# Reshaping a nanobody against a DUF479 protein

Target, a DUF479 domain-containing protein from Ahniella: MNHLAHFWLADADPLHRLGVALGDFWRGSVPSEWPQPLREGLAWHRRVDSLTDSHTAVVEARNRFVPPYRRYAGILLDMWCDHALARGFGERTGLDLEQFSSTYLADLRMAMGQVENWMPWPDHFLKFVAWLERDAVLPAYAAPDTIERTLAGIGRRLQRDNPLHEAWPILADRASELDDLAWIVLQDLDRGHRPGRMT

Starting nanobody: QVQLQESGGGLVQPGGSLRLSCAASGSDVSRFIMGWYRQPPGKQREWVATIPIGGVPYYADSVKGRFAISRDNAKNTVYLQMNDLKPEDTAVYYCNAHRFSKESWGQGTQVTVSS

A model of the two together, with the target as the first chain:
């Protein structure tokens, strides 16, 4: 799962949302002295990735990529999941994507303020949050150009030559299949987000 | 709908060179991700090289620096230049065209590297 998918699957508690956001940055065990919602958010992020990686349909979809793209199938599917979620967000969730994203980032900032005096922020996390805010990144995942630029950026940071900067046609060739996969996996992991659901 | 025919295989001594050709008909090679695969004796088919629509090629680690894939759109042909050939390169070489989640294969050309 990539950033938008993780954020959508999170509980609404600001500390839980912070824990979910930390999941790609925090290394090692979750400190027992953290507030429980924060601990649960980080654990949930890791659980979502574990459940996604072991999902039979995800494993099968990864194996259908051809070389050289197959080596990067995990990155490709994670990015497509956020693309599918962003495009279908209003219809499938009943929420406005820009409003959801603004609320999530406001909750992140509130929770960060609560823990600021003692949190040893992981490398790059503060830059990551600023990037999400500055570029309105989560709503922008609905645009193909954003996915292409993000994949190219990932590809530049990898040490071996890779096809990520030109992978869009491979993904677009499977768009209907990968959209269906994304929503099947998101629905299997959803613990209570429904169109029109009361809090 | 694309048909592929490989040629240029043969017997060559270790350290030698060969150039394989893949002639396409029924569609333009510029519309496909083009690749070369090989099947060594008694082994499964393995990937060798890919030239995507964008034209920047990719190689399996075992052939990188020795092999070069190229595409000539005017001749509707894909090439595999194989240099510094080794006995391990002995295989039937297949051309592949990929688009729309479909693959087309040639019938293959034998390359034998032996003294």
């Amino acid at each position: 799962m990539n950033h938008l998918a993780h954020f959508w699957l999170a509980d609404a508690d600001p500390l839980h949302r912070l824990g979910v956001a930390l999941g790609d940055f925090w290394r090692g065990s979750v400190p027992s002295e953290w507030p429980q919602p924060l601990r649960e958010g980080l654990a949930w992020h890791r659980r979502v990735d574990s459940l996604t990686d072991s999902h039979t349909a995800v494993v099968e979809a990864r194996n259908r990529f051809v070389p050289p793209y197959r080596r990067y199938a995990g990155i490709l599917l994670d990015m497509w999941c956020d693309h599918a979620l962003a495009r279908g967000f209003g219809e499938r969730t009943g929420l406005d994507l820009e409003q959801f994203s603004s609320t999530y980032l406001a909750d992140l900032r509130m929770a960060m303020g609560q823990v600021e005096n003692w949190m040893p922020w992981p490398d790059h996390f503060l830059k990551f949050v600023a990037w999400l805010e500055r570029d309105a990144v989560l709503p922008a995942y609905a645009a193909p150009d954003t996915i292409e630029r993000t994949l190219a950026g990932i590809g530049r940071r990898l040490q071996r030559d890779n096809p990520l900067h030109e992978a869009w046609p491979i993904l677009a060739d499977r768009a209907s299949e990968l959209d269906d996969l994304a929503w099947i996996v998101l629905q299997d992991l959803d613990r209570g987000h429904r169109p029109g659901r009361m809090t | 709908q694309v048909q592929l025919q490989e040629s240029g295989g043969g017997l060559v001594q270790p350290g030698g060179s060969l150039r394989l050709s893949c002639a396409a008909s029924g569609s333009d090679v510029s519309r496909f991700i083009m690749g070369w695969y090989r099947q060594p004796p008694g082994k499964q088919r393995e990937w060798v090289a890919t030239i995507p629509i964008g034209g920047v090629p990719y190689y399996a680690d075992s052939v990188k620096g020795r092999f070069a894939i190229s595409r000539d759109n005017a001749k509707n042909t894909v090439y595999l230049q194989m240099n510094d050939l080794k006995p391990e390169d002995t295989a039937v070489y297949y051309c592949n065209a990929h688009r729309f989640s479909k693959e087309s294969w040639g019938q293959g050309t034998q390359v034998t590297v032996s003294s």

The site on the target combines a stretch from Arg64 to Tyr69, a loop containing Arg160 to Glu166, and helical residues including Ile170, Asp173 and Arg174. Numbering is sequential along each chain, with no antibody scheme, and every mutation is in the binder. All structures and outcomes here are computed, so real binding may differ.

## 1. I33V

Problem: What does shortening a CDR1 side chain with I33V do?

Solution: It is predicted to impair binding severely. Ile33 rests against the target's Ile170, whereas valine yields no reliable complex. One carbon shorter, it may not reach that hydrophobic partner.

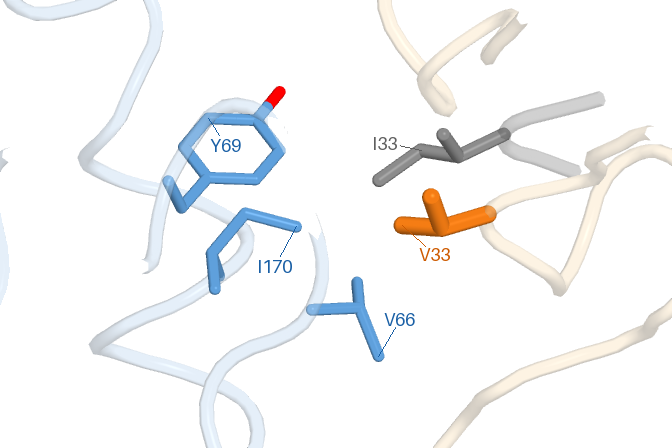
I33V near Val66, Tyr69 and Ile170, with the old side chain gray, the new one orange and target residues blue. The close-ups each come from a single predicted structure, whose polar contacts are dashed; the text follows the consensus of the predictions, so the two can differ.

## 2. V56N and F100Y

Problem: How does a candidate with V56N in CDR2 and F100Y in CDR3 fare?

Solution: Predicted affinity increases, and both mutations are kept. Asn56, like valine, only grazes the target's Glu166. Tyr100 packs against the target's Asp173, replacing phenylalanine's backbone hydrogen bond, and the binder's Ser101 loses a bond to Asp173. These contacts do not explain the gain or apportion it.

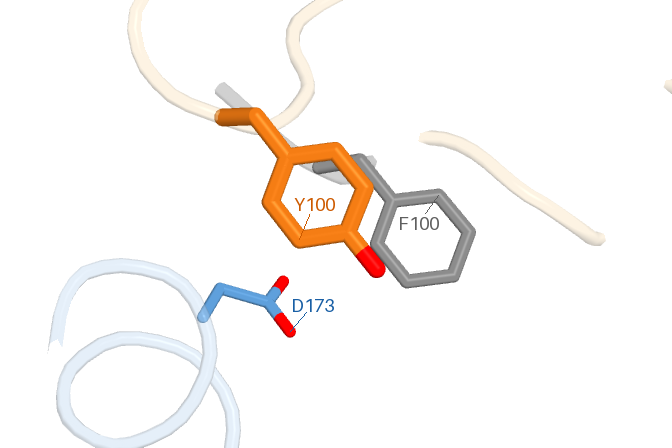
F100Y beside the target's Asp173.

## 3. P52Y and S101W

Problem: Is there room for P52Y in CDR2 and S101W in CDR3?

Solution: The pair is computed to be highly unfavorable, with no dependable pose. Pro52 only brushes the target's Tyr69 and Glu166, and Ser101 its Arg174 and Glu177. Either large ring might crowd the interface.

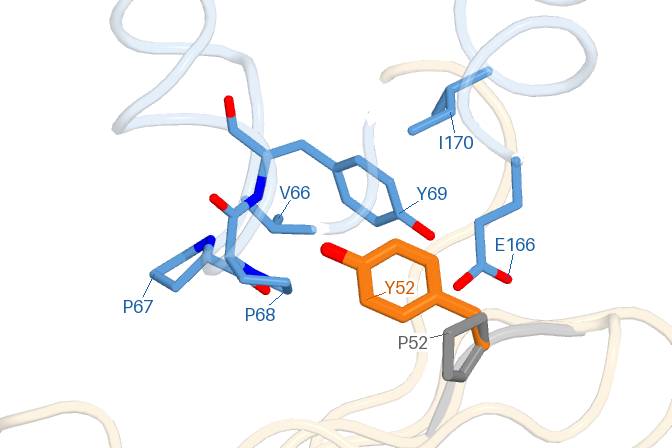
P52Y overlaid on the earlier pose, near the target's Tyr69 and Glu166.

## 4. H98E

Problem: Does an acid suit CDR3, as in H98E?

Solution: Predicted affinity decreases sharply. His98 lies against the target's Val66, while glutamate gives no credible complex. A charge is probably a poor replacement for a ring on this nonpolar surface.

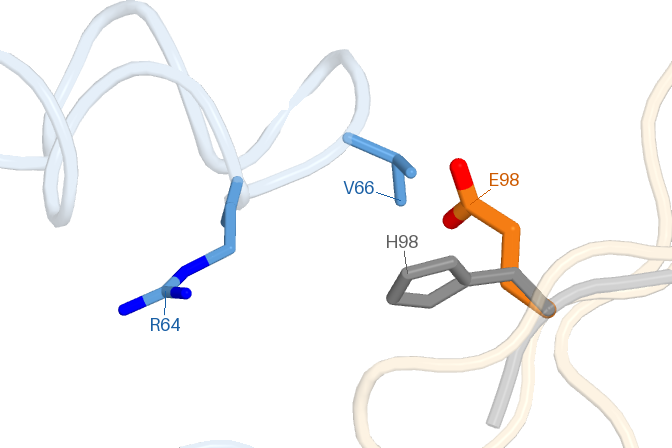
H98E overlaid on the earlier pose, near the target's Arg64 and Val66.

## 5. T50Q

Problem: What follows from lengthening a polar CDR2 residue with T50Q?

Solution: The mutation is predicted to be strongly deleterious. Thr50 hydrogen-bonds to the backbone of the target's Pro67 and packs against Pro68. Glutamine cannot be placed with confidence, perhaps being too long for this spot.

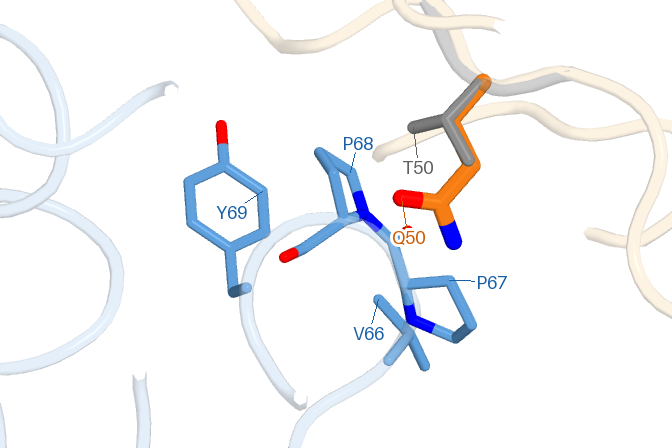
T50Q overlaid on the earlier pose, near the target's Pro67 and Pro68.

## 6. Y58Q

Problem: Can glutamine stand in for a CDR2 tyrosine through Y58Q?

Solution: This is predicted to impair binding greatly. Tyr58 touches the target's Pro68, Asn162, Pro163 and Glu166, hydrogen-bonding to the last. Glutamine leaves the pose uncertain, plausibly because it lacks a flat ring to lay against prolines.

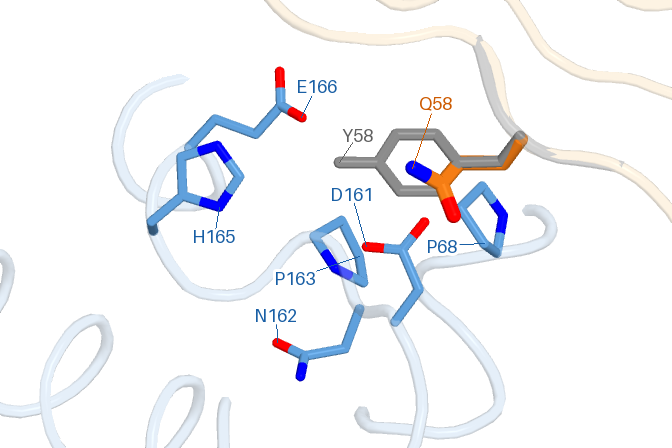
Y58Q overlaid on the earlier pose, near the target's Pro68, Pro163 and Glu166.

## 7. Y58E and Y100R

Problem: What if two tyrosines become charged, with Y58E and Y100R?

Solution: Predicted affinity decreases steeply, and no convincing complex emerges. Arg100 could in principle pair with the target's Asp173, but Glu58 removes the ring from the prolines and may repel the target's Glu166. Their separate effects are unknown.

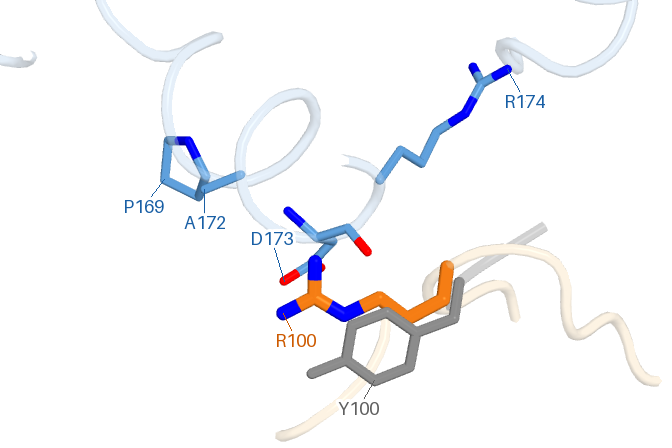
Y100R overlaid on the earlier pose, near the target's Asp173 and Arg174.

## 8. H98Y

Problem: How does a larger ring, H98Y, compare with histidine?

Solution: It is predicted to improve binding, giving a new best design so far. Tyr98 keeps the contact with the target's Val66 and adds a hydrogen bond to Arg64's backbone. Neighbors may contribute too: the binder's Arg99 gains a salt bridge to Asp173, Ser101 a hydrogen bond to Arg174, and Glu103 contact with Val66.

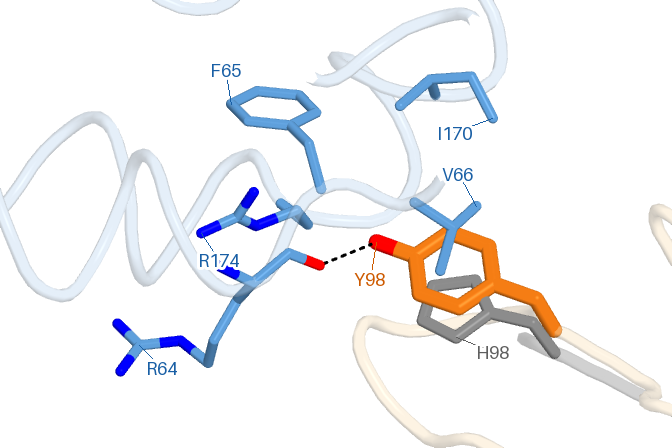
H98Y beside the target's Arg64 and Val66.

## 9. G55R and Y58Q

Problem: What happens when G55R accompanies Y58Q in CDR2?

Solution: The combination is computed to be very unfavorable, without a trustworthy pose. Gly55 sits at the fringe of the target's Glu166, but any attraction from arginine evidently cannot offset removing Tyr58, already costly alone.

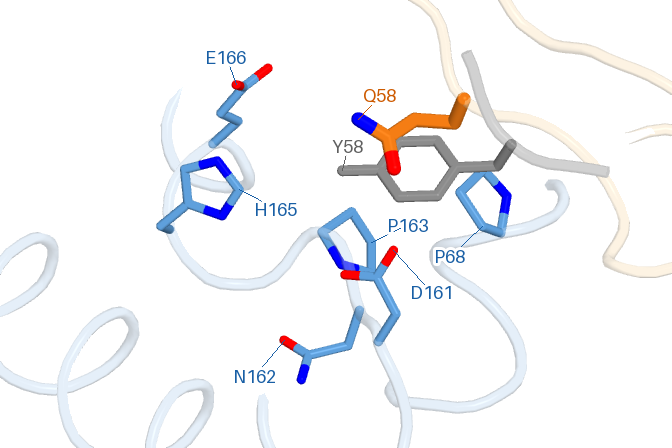
Y58Q near the target's Pro68, Pro163 and Glu166.

## 10. P52D and Y100L

Problem: What do P52D and Y100L do together?

Solution: They are predicted to be deleterious. Leu100 still packs against the target's Asp173 and adds a backbone hydrogen bond. Asp52, however, brings negative charge close to the target's Glu166, and the binder's Tyr58 loses its hold on that residue. Repulsion is a likely, though unisolated, cause.

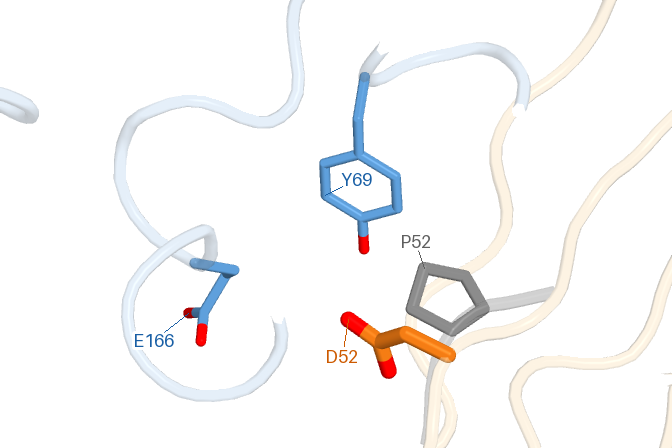
P52D beside the target's Tyr69 and Glu166.

## 11. Y98K

Problem: Does a positive charge suit position 98, as in Y98K?

Solution: Predicted affinity decreases drastically. Tyr98 engages the target's Val66 and Arg64 backbone, whereas lysine produces no reliable pose. As with glutamate, a flexible charged chain seems unable to replace the ring.

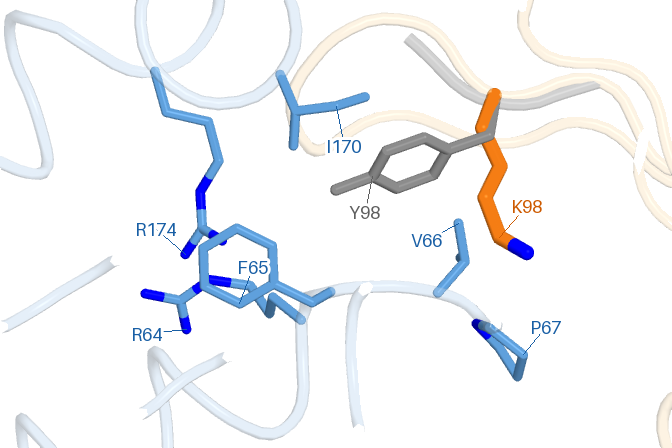
Y98K overlaid on the earlier pose, near the target's Arg64 and Val66.

## 12. P52T

Problem: What does a small hydroxyl-bearing residue bring in P52T?

Solution: The mutation is predicted to be beneficial and is carried forward. Thr52 packs against and hydrogen-bonds to the target's Glu166, which proline hardly reached, and the binder's Asn56 now does likewise. Tyr58 trades packing on Glu166 for the target's Asp161. Neutral donors around the acid apparently outweigh the lost hydrogen bonds from Tyr98 to Arg64 and Ser101 to Arg174.

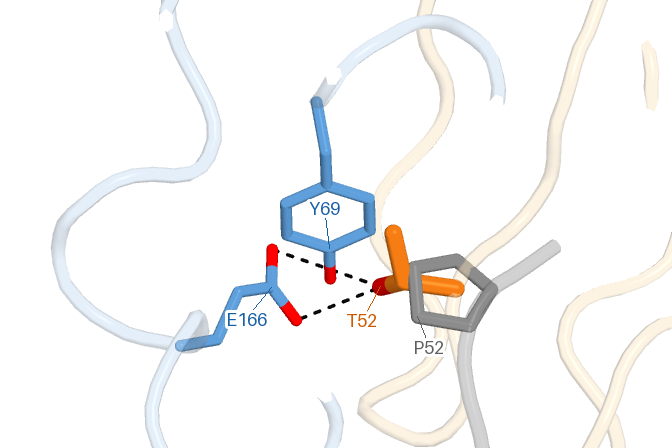
P52T beside the target's Tyr69 and Glu166.

## 13. Y98F

Problem: What does removing a hydroxyl with Y98F change?

Solution: It is predicted to be neutral, so tyrosine stays. Both rings cover the target's Val66, suggesting that the ring matters most here. Elsewhere, the binder's Thr52 gains contact with Tyr69, while Tyr100 loses a backbone hydrogen bond to Asp173.

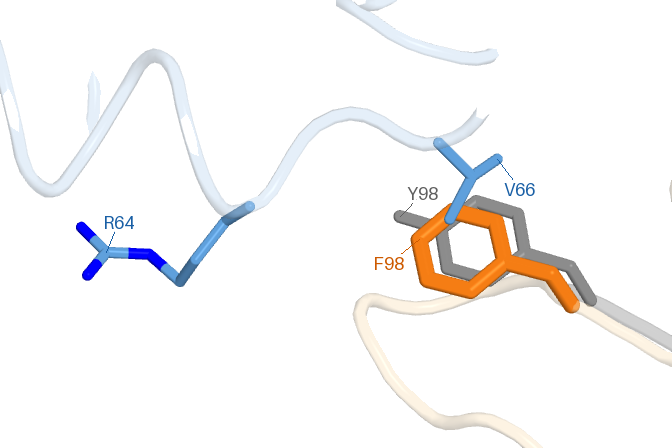
Y98F beside the target's Arg64 and Val66.

## 14. S101G

Problem: How does CDR3 respond to losing a side chain in S101G?

Solution: This is computed to be favorable and becomes the best design so far. Serine skims the target's Arg174, and glycine skims both Arg174 and Arg64. The binder's Tyr98 regains its bond to Arg64's backbone, perhaps because glycine lets the loop settle differently.

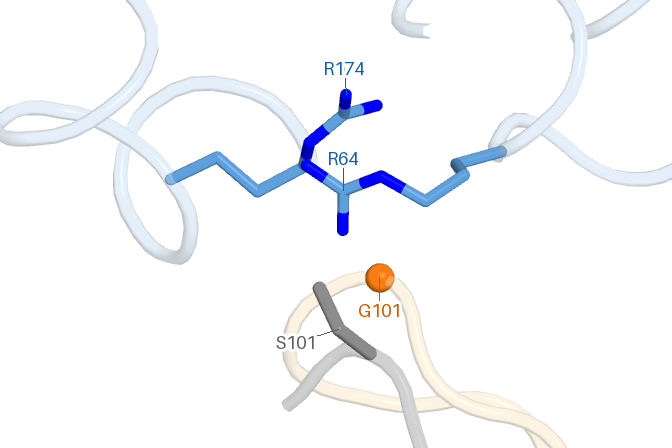
S101G near the target's Arg64 and Arg174.

## 15. N56S and Y98K

Problem: How does a candidate pairing N56S with Y98K fare?

Solution: It is predicted to impair binding heavily. Ser56 keeps the hydrogen bond to the target's Glu166 but not the packing. Lys98 retains the Arg64 backbone bond and Val66 contact but stops packing against Arg64, and the binder's Glu103 leaves Val66. Lysine, deleterious alone earlier, is the likelier cause.

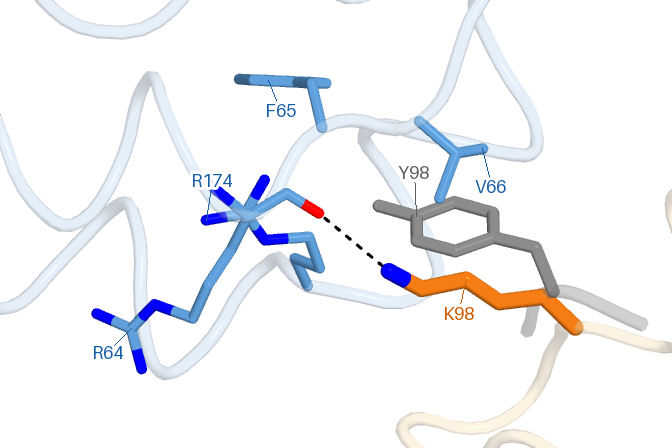
Y98K beside the target's Arg64 and Val66.

## 16. N56D and G101R

Problem: What comes of adding opposite charges with N56D and G101R?

Solution: Predicted affinity decreases markedly. Asp56 hydrogen-bonds to the target's His165 but confronts Glu166, formerly asparagine's partner, with like charge. Arg101 presses against the target's similarly positive Arg174. The binder's Tyr58, Tyr98 and Glu103 all lose contacts, and either mutation could be responsible.

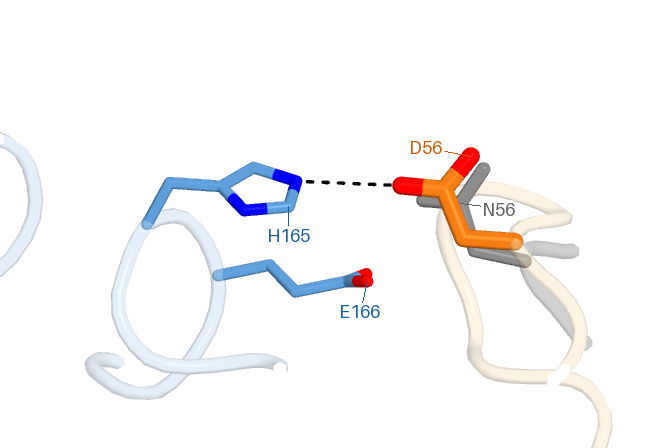
N56D beside the target's His165 and Glu166.

## 17. G54H

Problem: What is the effect of G54H in CDR2?

Solution: The mutation is predicted to be neutral and is not kept. His54 hydrogen-bonds to the target's Glu166, which glycine scarcely contacts, while the binder's Arg99 stops packing against Asp173. Another donor may add little to an acid already well supplied.

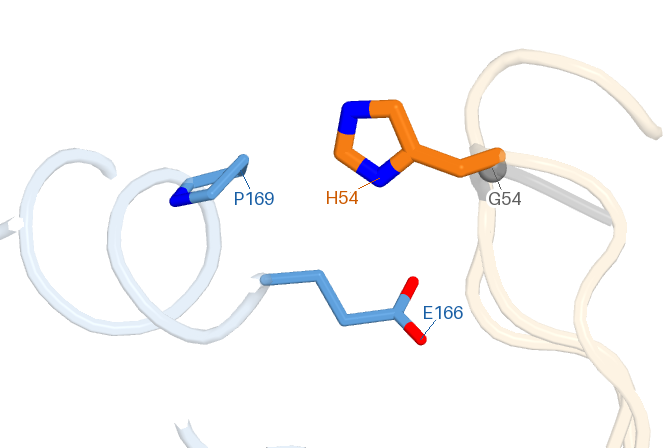
G54H near the target's Glu166 and Pro169.

## What this target wants

The best design overall is candidate 14, carrying P52T, V56N, H98Y, F100Y and S101G. Its modelled interface is confident, and its predicted binding is far better than the starting nanobody's.

Final sequence: QVQLQESGGGLVQPGGSLRLSCAASGSDVSRFIMGWYRQPPGKQREWVATITIGGNPYYADSVKGRFAISRDNAKNTVYLQMNDLKPEDTAVYYCNAYRYGKESWGQGTQVTVSS

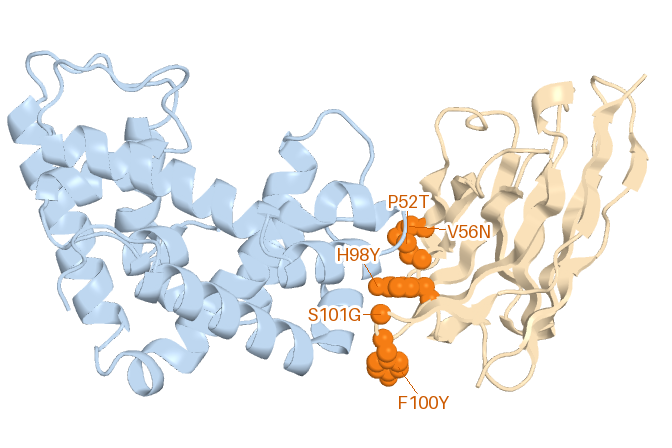
The final complex, with the target pale blue, the binder pale orange and the changed side chains as orange spheres.

The predictions favor close packing on the target's nonpolar residues: the binder's Ile33 against Tyr69 and Ile170, compact Thr50 against Pro68, Tyr58 across Pro68 and Pro163, and tyrosine or phenylalanine at 98 over Val66. Around the target's Glu166, they favor neutral hydrogen-bond donors, namely Thr52, Asn56 and Tyr58. In CDR3, Arg99 and Tyr100 meet the target's Asp173, with glycine preferred at 101. The framework's Trp47 on Pro67 and Pro68, and Asp61 paired with Arg160, complete the interface but remain untested.

The predictions disfavor shortening Ile33, lengthening Thr50, removing the ring at 58 and placing a charge at 98. Acids at 52 or 56 and bulky residues at 52 or 101 also look unfavorable, although that evidence comes only from paired mutations.